# Tuning a minibinder against a DUF2285 protein

Our target is a DUF2285 domain-containing protein from Alphaproteobacteria, possibly just one domain of it. Every structure here is computed, and so is every verdict on whether binding rises, falls or holds.

Target: MDPGTLIIASAPPRFAADGTFDPTAFGKVVADRSDEGDRQVVIGDARGEIHVWMNERAPSRPAIILPLDASLEIRLEVASRFVRRLQGGAAGPLPRALQLTAQRRTRLILLLHALDFRLGGAGPRDIAASLIDAEDAELPALEWKSSATRRKANRLIHDSIALMNGGYKRLLRGG

Starting binder: MLEEFKKAEEKLLRKAGEDSLAYLAFAFFKKAFKVSGKGDPESSKKALKEAKEFIEEIEKEAR

Modelled complex:
């Protein structure tokens, strides 16, 4: 289970908990999906969405489950954000480790776009015009060849092709 | 072939979401497979084998 996803389940019958979990009480519900008895809810927040997974649609004694795995510290930070919202306060920022994942995601999406352009025949200047800096893409040839924007476009092309040529497999291993 | 991709993609979206590194890896894989499918028969056989291996790995990650 992704460490950025809060796990909620029913506590054992001997443990008290208040009522049922109602996602709408915590903020704007961005997504709410059920699959094979599981339920996944995304709650909007200005400092990062709150992702909740439940092993049933409506846990009767809702409790946070913290697996004792290698990501426990991240899971504790995620849980703390949720608890602050439960208490009526602001969730605060995502854990730093999850912010780095968001930065990697943003770059990977950019690389997907660059790859689409490249497979369509686009060169570095075209990619820069569309994805980096349209003004720099119009520089005269001498200025363009020495520009940081051209180097950035070439790096996007190189990295996107490397990901297509097998690099994507490393992403599954947490790379 | 395409039905297996769709099933794997849907399962990955439900368990990890479209923002996950696993889903993004799948997106690059789809582009690689599309490009390989335009090659000679031997390249196509290799691409199909790699696709089956990758789908199996994704299904393990989506559990």

The binder has 63 residues and three helices. Helix 2 lies along a leucine-rich helical surface of the target, setting Phe28 among the target's Leu111, Leu112, Leu115, Leu163 and Tyr168. Helix 3 covers the target's Leu172, while helix 1 reaches its Asp35 and Gln40. Each mutant is built on the template, the best design so far, and compared with it. Mutations are always in the binder.

1. Is the predicted binding worse after changing aspartate 19 to lysine, leucine 24 to asparagine and alanine 32 to proline? Yes, far worse. No reliable pose emerges, and each mutation is suspect. Lys19 brings positive charge toward the target's Arg105, Asn24 puts a polar group where leucine met the target's Leu108 and Ile109, and Pro32 probably disrupts helix 2.

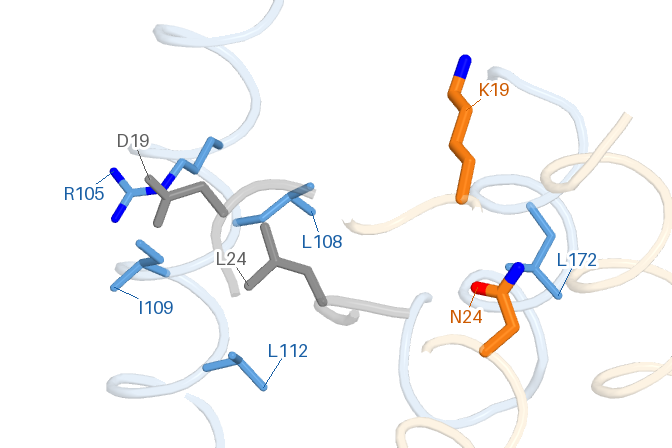
Leucine 24 to asparagine and aspartate 19 to lysine, overlaid on the template's pose near target Arg105, Leu108 and Ile109, with old side chains gray, new ones orange and target residues blue. The close-ups each come from a single predicted structure, whose polar contacts are dashed; some don't hold up in repeat predictions, and the text doesn't count them.

2. Is modelled binding lower or higher with arginine 14 to tyrosine, alanine 25 to tyrosine and glutamate 57 to phenylalanine? Much lower. The mutant finds no convincing pose. Ala25 nestles against the target's Tyr168, Leu171 and Leu172, where a ring may not fit, though the other two new aromatics could share the blame.

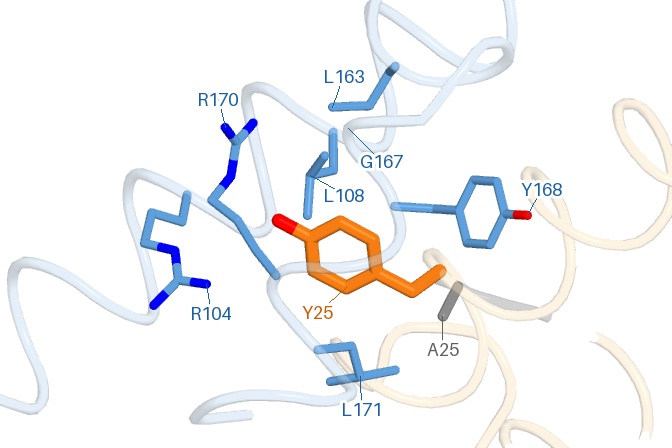
Alanine 25 to tyrosine beside target Leu108, Tyr168 and Leu171.

3. Is the mutant with alanine 27 to valine and glutamate 50 to aspartate a predicted upgrade or downgrade? Neither; it is a sideways move. Val27 rests on the target's Leu112 as alanine did, and position 50 still only grazes the target's Lys169.

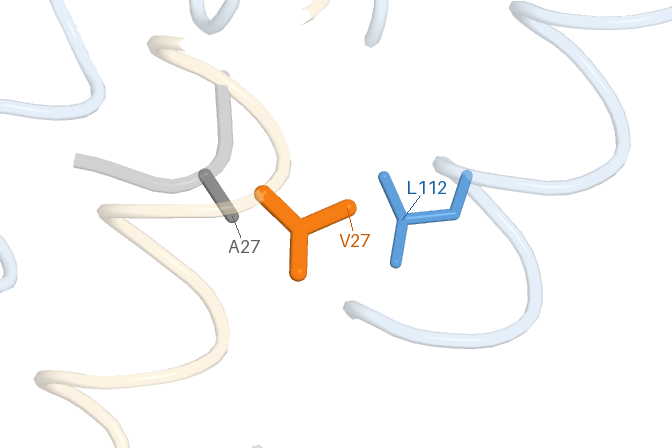
Alanine 27 to valine beside target Leu112.

4. Weaker or stronger in the prediction: leucine 21 to phenylalanine with phenylalanine 54 to lysine? Weaker, with no dependable pose. Phe54 covered the target's Tyr168, Lys169 and Leu172, and lysine would replace that ring with a charge beside a like charge. The bulkier residue at 21, previously a light contact, may also interfere.

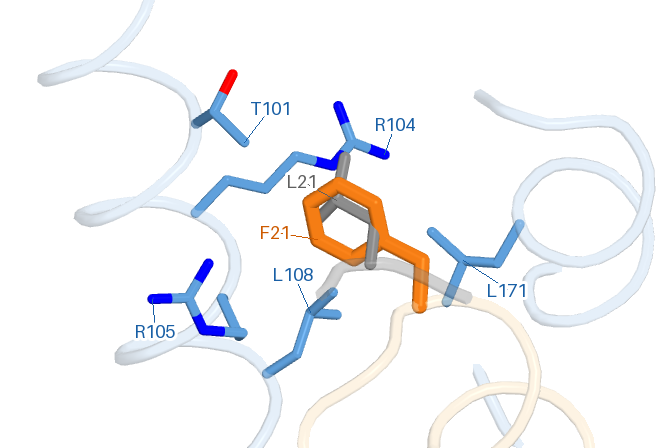
Leucine 21 to phenylalanine near target Arg104, Leu108 and Leu171.

5. Do phenylalanine 28 to tyrosine and lysine 31 to arginine make a worse binder? No, it is predicted to bind better. Tyr28 keeps the ring's contacts and adds hydrogen bonds to the target backbone at Leu108 and Leu112. Arg31 retains the salt bridge to the target's Asp116 and its contacts with Leu112 and Leu115, while also reaching Leu119 and Met164. Either could explain the gain, and both enter the template.

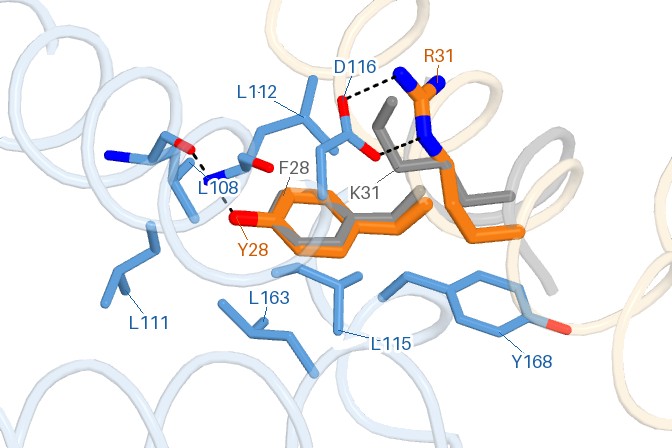
Phenylalanine 28 to tyrosine and lysine 31 to arginine among target Leu108, Leu112, Leu115 and Asp116.

6. Is computed binding lower or higher after arginine 14 to methionine, phenylalanine 29 to isoleucine and isoleucine 58 to valine? Lower. The contacts don't explain it: Met14 meets the target's Asp35 and Gln40, Ile29 still touches its Tyr168, and Val58 settles onto its Leu172. Losing a positive charge near Asp35, or a ring against Tyr168, might matter.

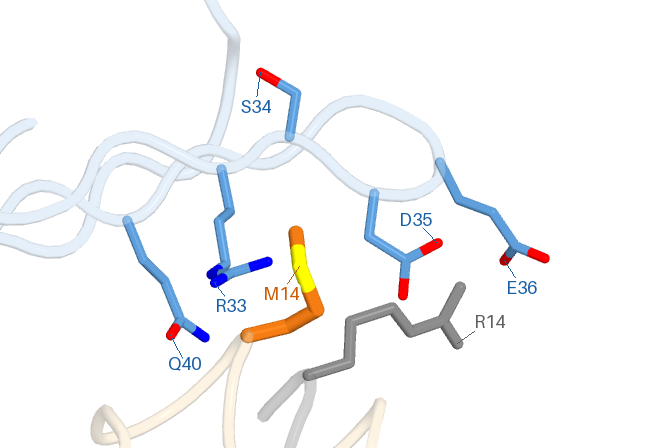
Arginine 14 to methionine near target Arg33, Asp35 and Gln40.

7. Upgrade or downgrade: alanine 22 to leucine, alanine 27 to leucine and glutamate 61 to asparagine? Neither, by prediction. Leu22 makes fuller contact with the target's Leu172, Leu27 stays on its Leu112, and Asn61 remains marginal. These spots seem to accept extra hydrophobic bulk without clearly rewarding it.

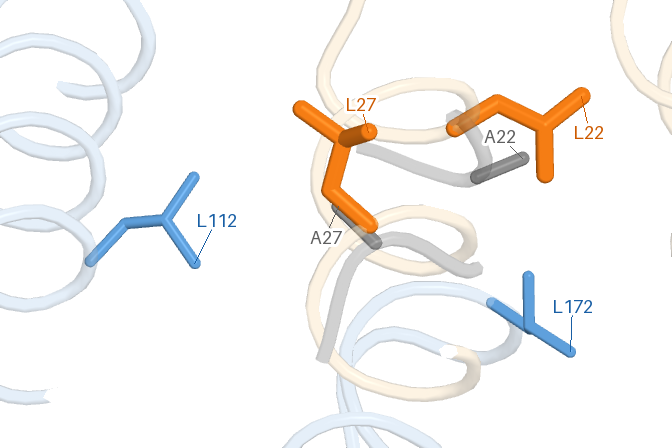
Alanines 27 and 22 to leucine beside target Leu112 and Leu172.

8. Should we expect weaker or stronger binding from valine 35 to alanine, glutamate 57 to aspartate and glutamate 61 to serine? Much weaker. No trustworthy pose is found. All three side chains shrink, plausibly uncovering the target's Met164, which Val35 touched, and Leu172, which Glu57 touched. Aspartate and serine also favor helices less than glutamate does.

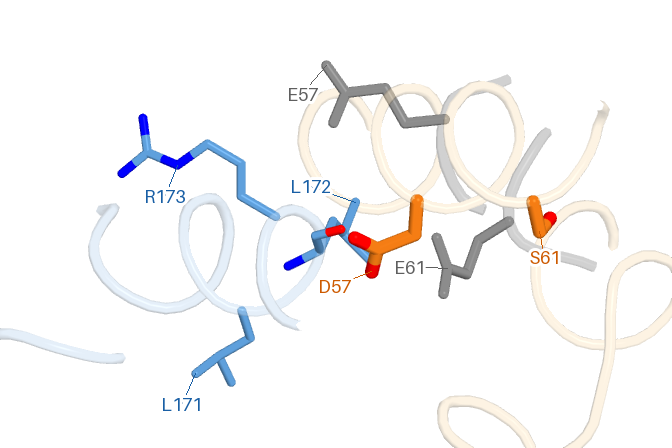
Glutamate 57 to aspartate and glutamate 61 to serine, overlaid on the template's pose near target Leu172 and Arg173.

9. Is the binder worse after alanine 22 to leucine, leucine 24 to tyrosine and arginine 31 to aspartate? Yes, it is expected to bind far worse. Its placement becomes uncertain. Leu22 was tolerated in mutant 7, which points toward the other two. Asp31 would face the target's Asp116 with a like charge, and Tyr24 may crowd the target's Leu108 and Ile109.

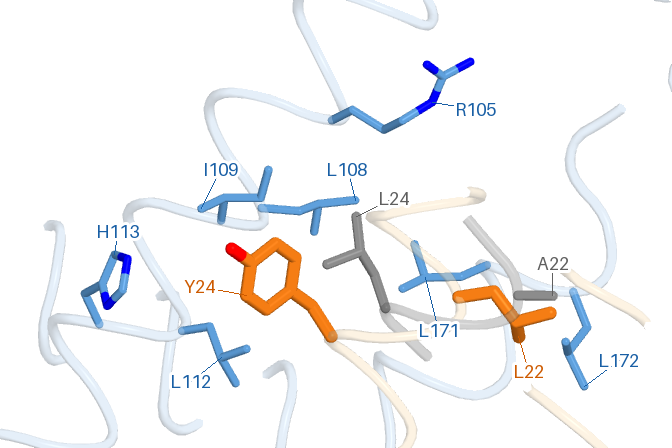
Leucine 24 to tyrosine and alanine 22 to leucine, overlaid on the template's pose near target Leu108, Ile109 and Leu172.

10. Do leucine 21 to histidine and phenylalanine 54 to tyrosine leave predicted binding lower or higher? Far lower. There is no credible pose to inspect. Histidine may sit poorly where leucine leaned on the target's Arg105, or the new hydroxyl may be unwelcome near its Tyr168 and Leu172. As in mutant 4, the two positions change together and cannot be separated.

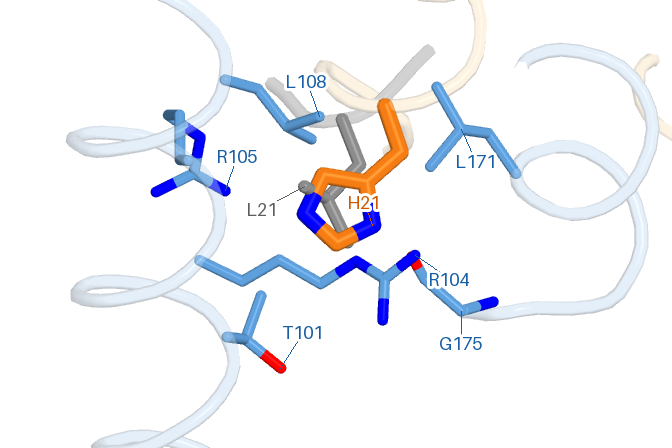
Leucine 21 to histidine near target Arg104, Arg105 and Leu171.

11. Is aspartate 19 to glutamate with leucine 21 to alanine an upgrade or a downgrade? A predicted downgrade. The longer Glu19 reaches the target's Arg105, while Ala21 leaves that residue for the target's Leu100 and Leu171. This end of the binder seems to shift, but the contacts give no clear reason for the loss.

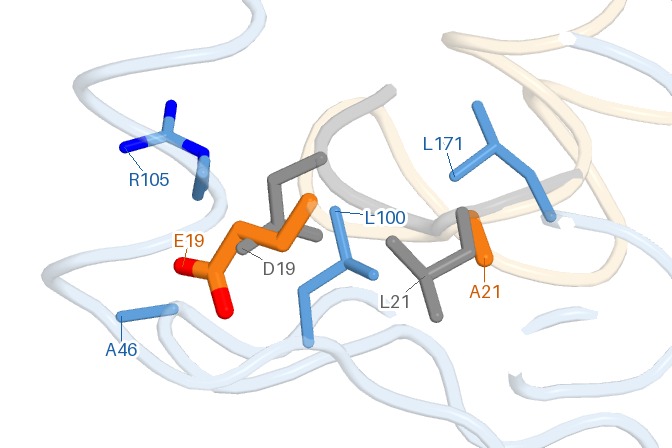
Leucine 21 to alanine and aspartate 19 to glutamate near target Leu100, Arg105 and Leu171, with the template overlaid on the new pose.

12. Weaker or stronger: leucine 21 to proline, alanine 22 to arginine and glutamate 57 to aspartate? Weaker, in the model. Pro21 and the binder's Leu24 both lose the target's Arg105. Arg22 only brushes the target's Leu172, and the shorter Asp57 draws back from it, perhaps leaving that leucine less well covered.

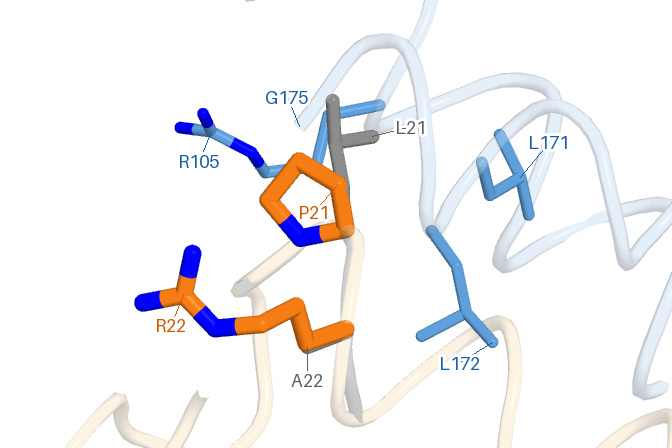
Leucine 21 to proline and alanine 22 to arginine near target Arg105, Leu171 and Leu172, with the template overlaid on the new pose.

13. Is modelled binding worse with leucine 21 to proline, alanine 25 to serine and isoleucine 58 to valine? No, it is better. Pro21 makes only light contact, but sits early in helix 2, where proline is easily accommodated. Ser25 stays against the target's Leu171 and Leu172. Val58 now packs against Leu172, as do the binder's Leu12 and Glu61, although its Glu57 lets go. Pro21 and Val58 each appeared in a weaker mutant, so either Ser25 or the combination may be responsible. All three join the template.

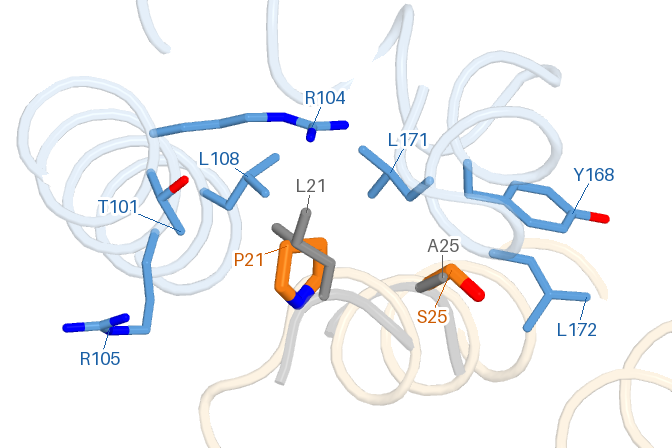
Alanine 25 to serine and leucine 21 to proline near target Leu108, Tyr168, Leu171 and Leu172.

14. Lower or higher binding after phenylalanine 5 to isoleucine, glutamate 61 to lysine and alanine 62 to leucine? Higher, by computation. Lys61 keeps the contact with the target's Leu172 and adds a hydrogen bond to its backbone. The binder's Glu57 now meets the target's Leu172 and Arg173, and its Arg14 forms a salt bridge with Asp35, while Leu12 loses contact. Neither Ile5 nor Leu62 consistently touches the target, though they could act through the fold. All three are kept.

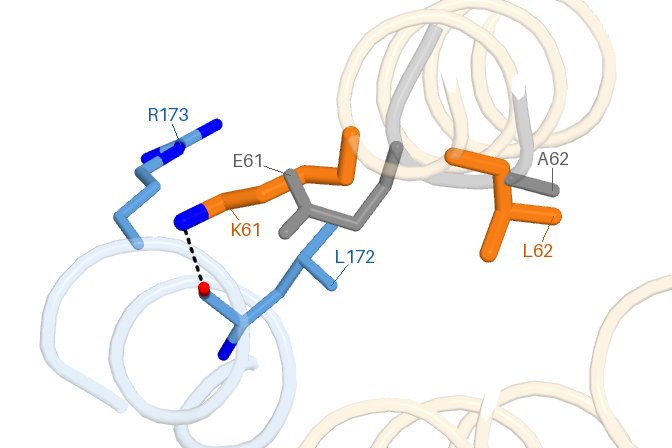
Glutamate 61 to lysine and alanine 62 to leucine near target Leu172 and Arg173, with the template overlaid on the new pose.

15. Upgrade or downgrade: alanine 27 to serine, tyrosine 28 to phenylalanine and alanine 32 to glycine? A large predicted downgrade. No pose holds up. Ser27 is polar beside the target's Leu112, and Phe28 lacks the hydrogen-bonding hydroxyl. Gly32 removes the methyl group that met the target's Met164 and Tyr168, and may loosen the helix.

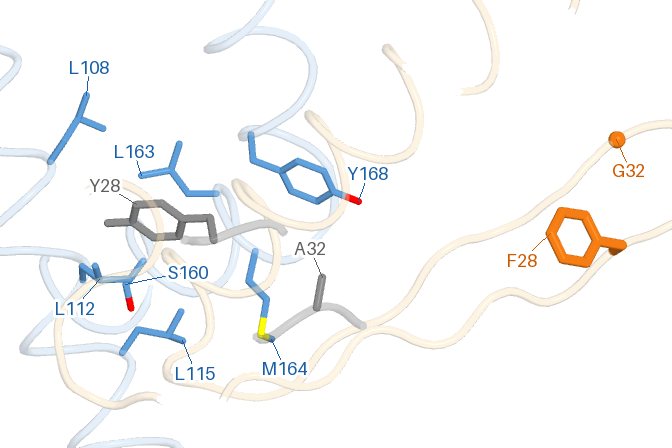
Tyrosine 28 to phenylalanine and alanine 32 to glycine, overlaid on the template's pose near target Leu112, Met164 and Tyr168.

16. Weaker or stronger: tyrosine 28 to phenylalanine with glycine 39 to alanine? Neither; predicted binding is about the same. Phe28 loses the backbone hydrogen bonds but keeps the ring's packing, and Ala39 lies in a loop with no lasting target contact. The hydroxyl therefore looks dispensable, which suggests Arg31 mattered in mutant 5, and Ser27 or Gly32 in mutant 15. The template stands.

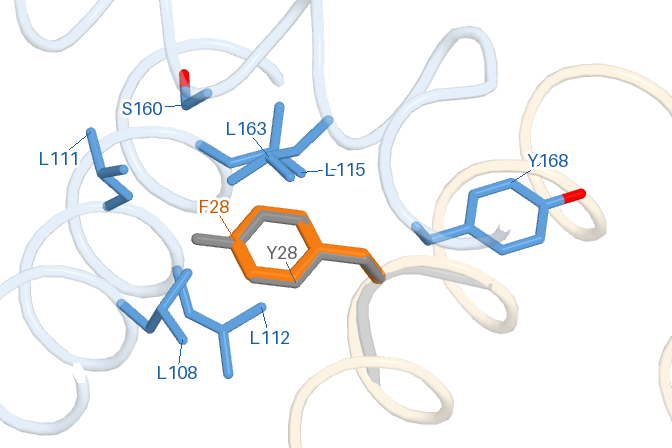
Tyrosine 28 to phenylalanine among target Leu108, Leu112, Leu115 and Tyr168.

The best design is mutant 14, which also carries the mutations of mutants 5 and 13. It is predicted to bind far better than the starting design, with a confidently modelled interface in which Ser25 hydrogen-bonds to the backbone of the target's Tyr168.

Final binder: MLEEIKKAEEKLLRKAGEDSPAYLSFAYFKRAFKVSGKGDPESSKKALKEAKEFIEEVEKKLR

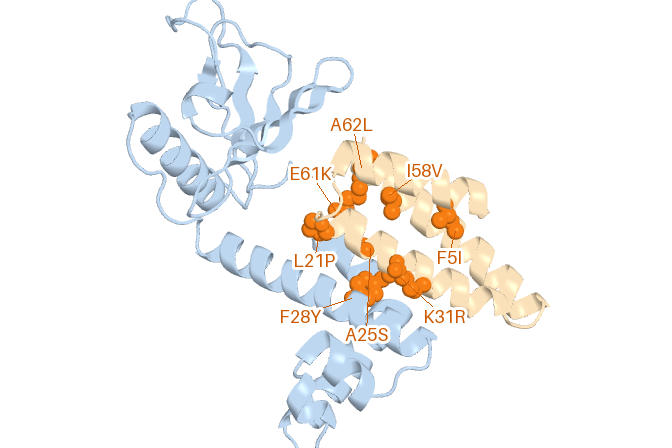
The final complex, with the target pale blue, the binder pale orange and side chains that differ from the start as orange spheres.

What does this target want? Most mutations came in groups, so the lessons are inferences. The predictions favor a hydrophobic face on helix 2: tyrosine or phenylalanine at 28 in the target's leucine cluster, leucine at 24 against Leu108 and Ile109, and phenylalanine at 29 against Tyr168. Alanine at 32 and valine at 35 cover the target's Met164. Position 25 seems to need a small side chain, whereas 27 accepts alanine, valine or leucine.

On helix 3, they favor Phe54, Glu57, Val58 and Lys61 gathered around the target's Leu172. Complementary charges line the edges, with the binder's Arg31, Arg14 and Glu57 pairing with the target's Asp116, Asp35 and Arg173, respectively.

They argue against proline or glycine in the middle of helix 2, rings at 21, 24 or 25, an acid at 31, a shorter side chain at 57, and added polarity at 24 or 54.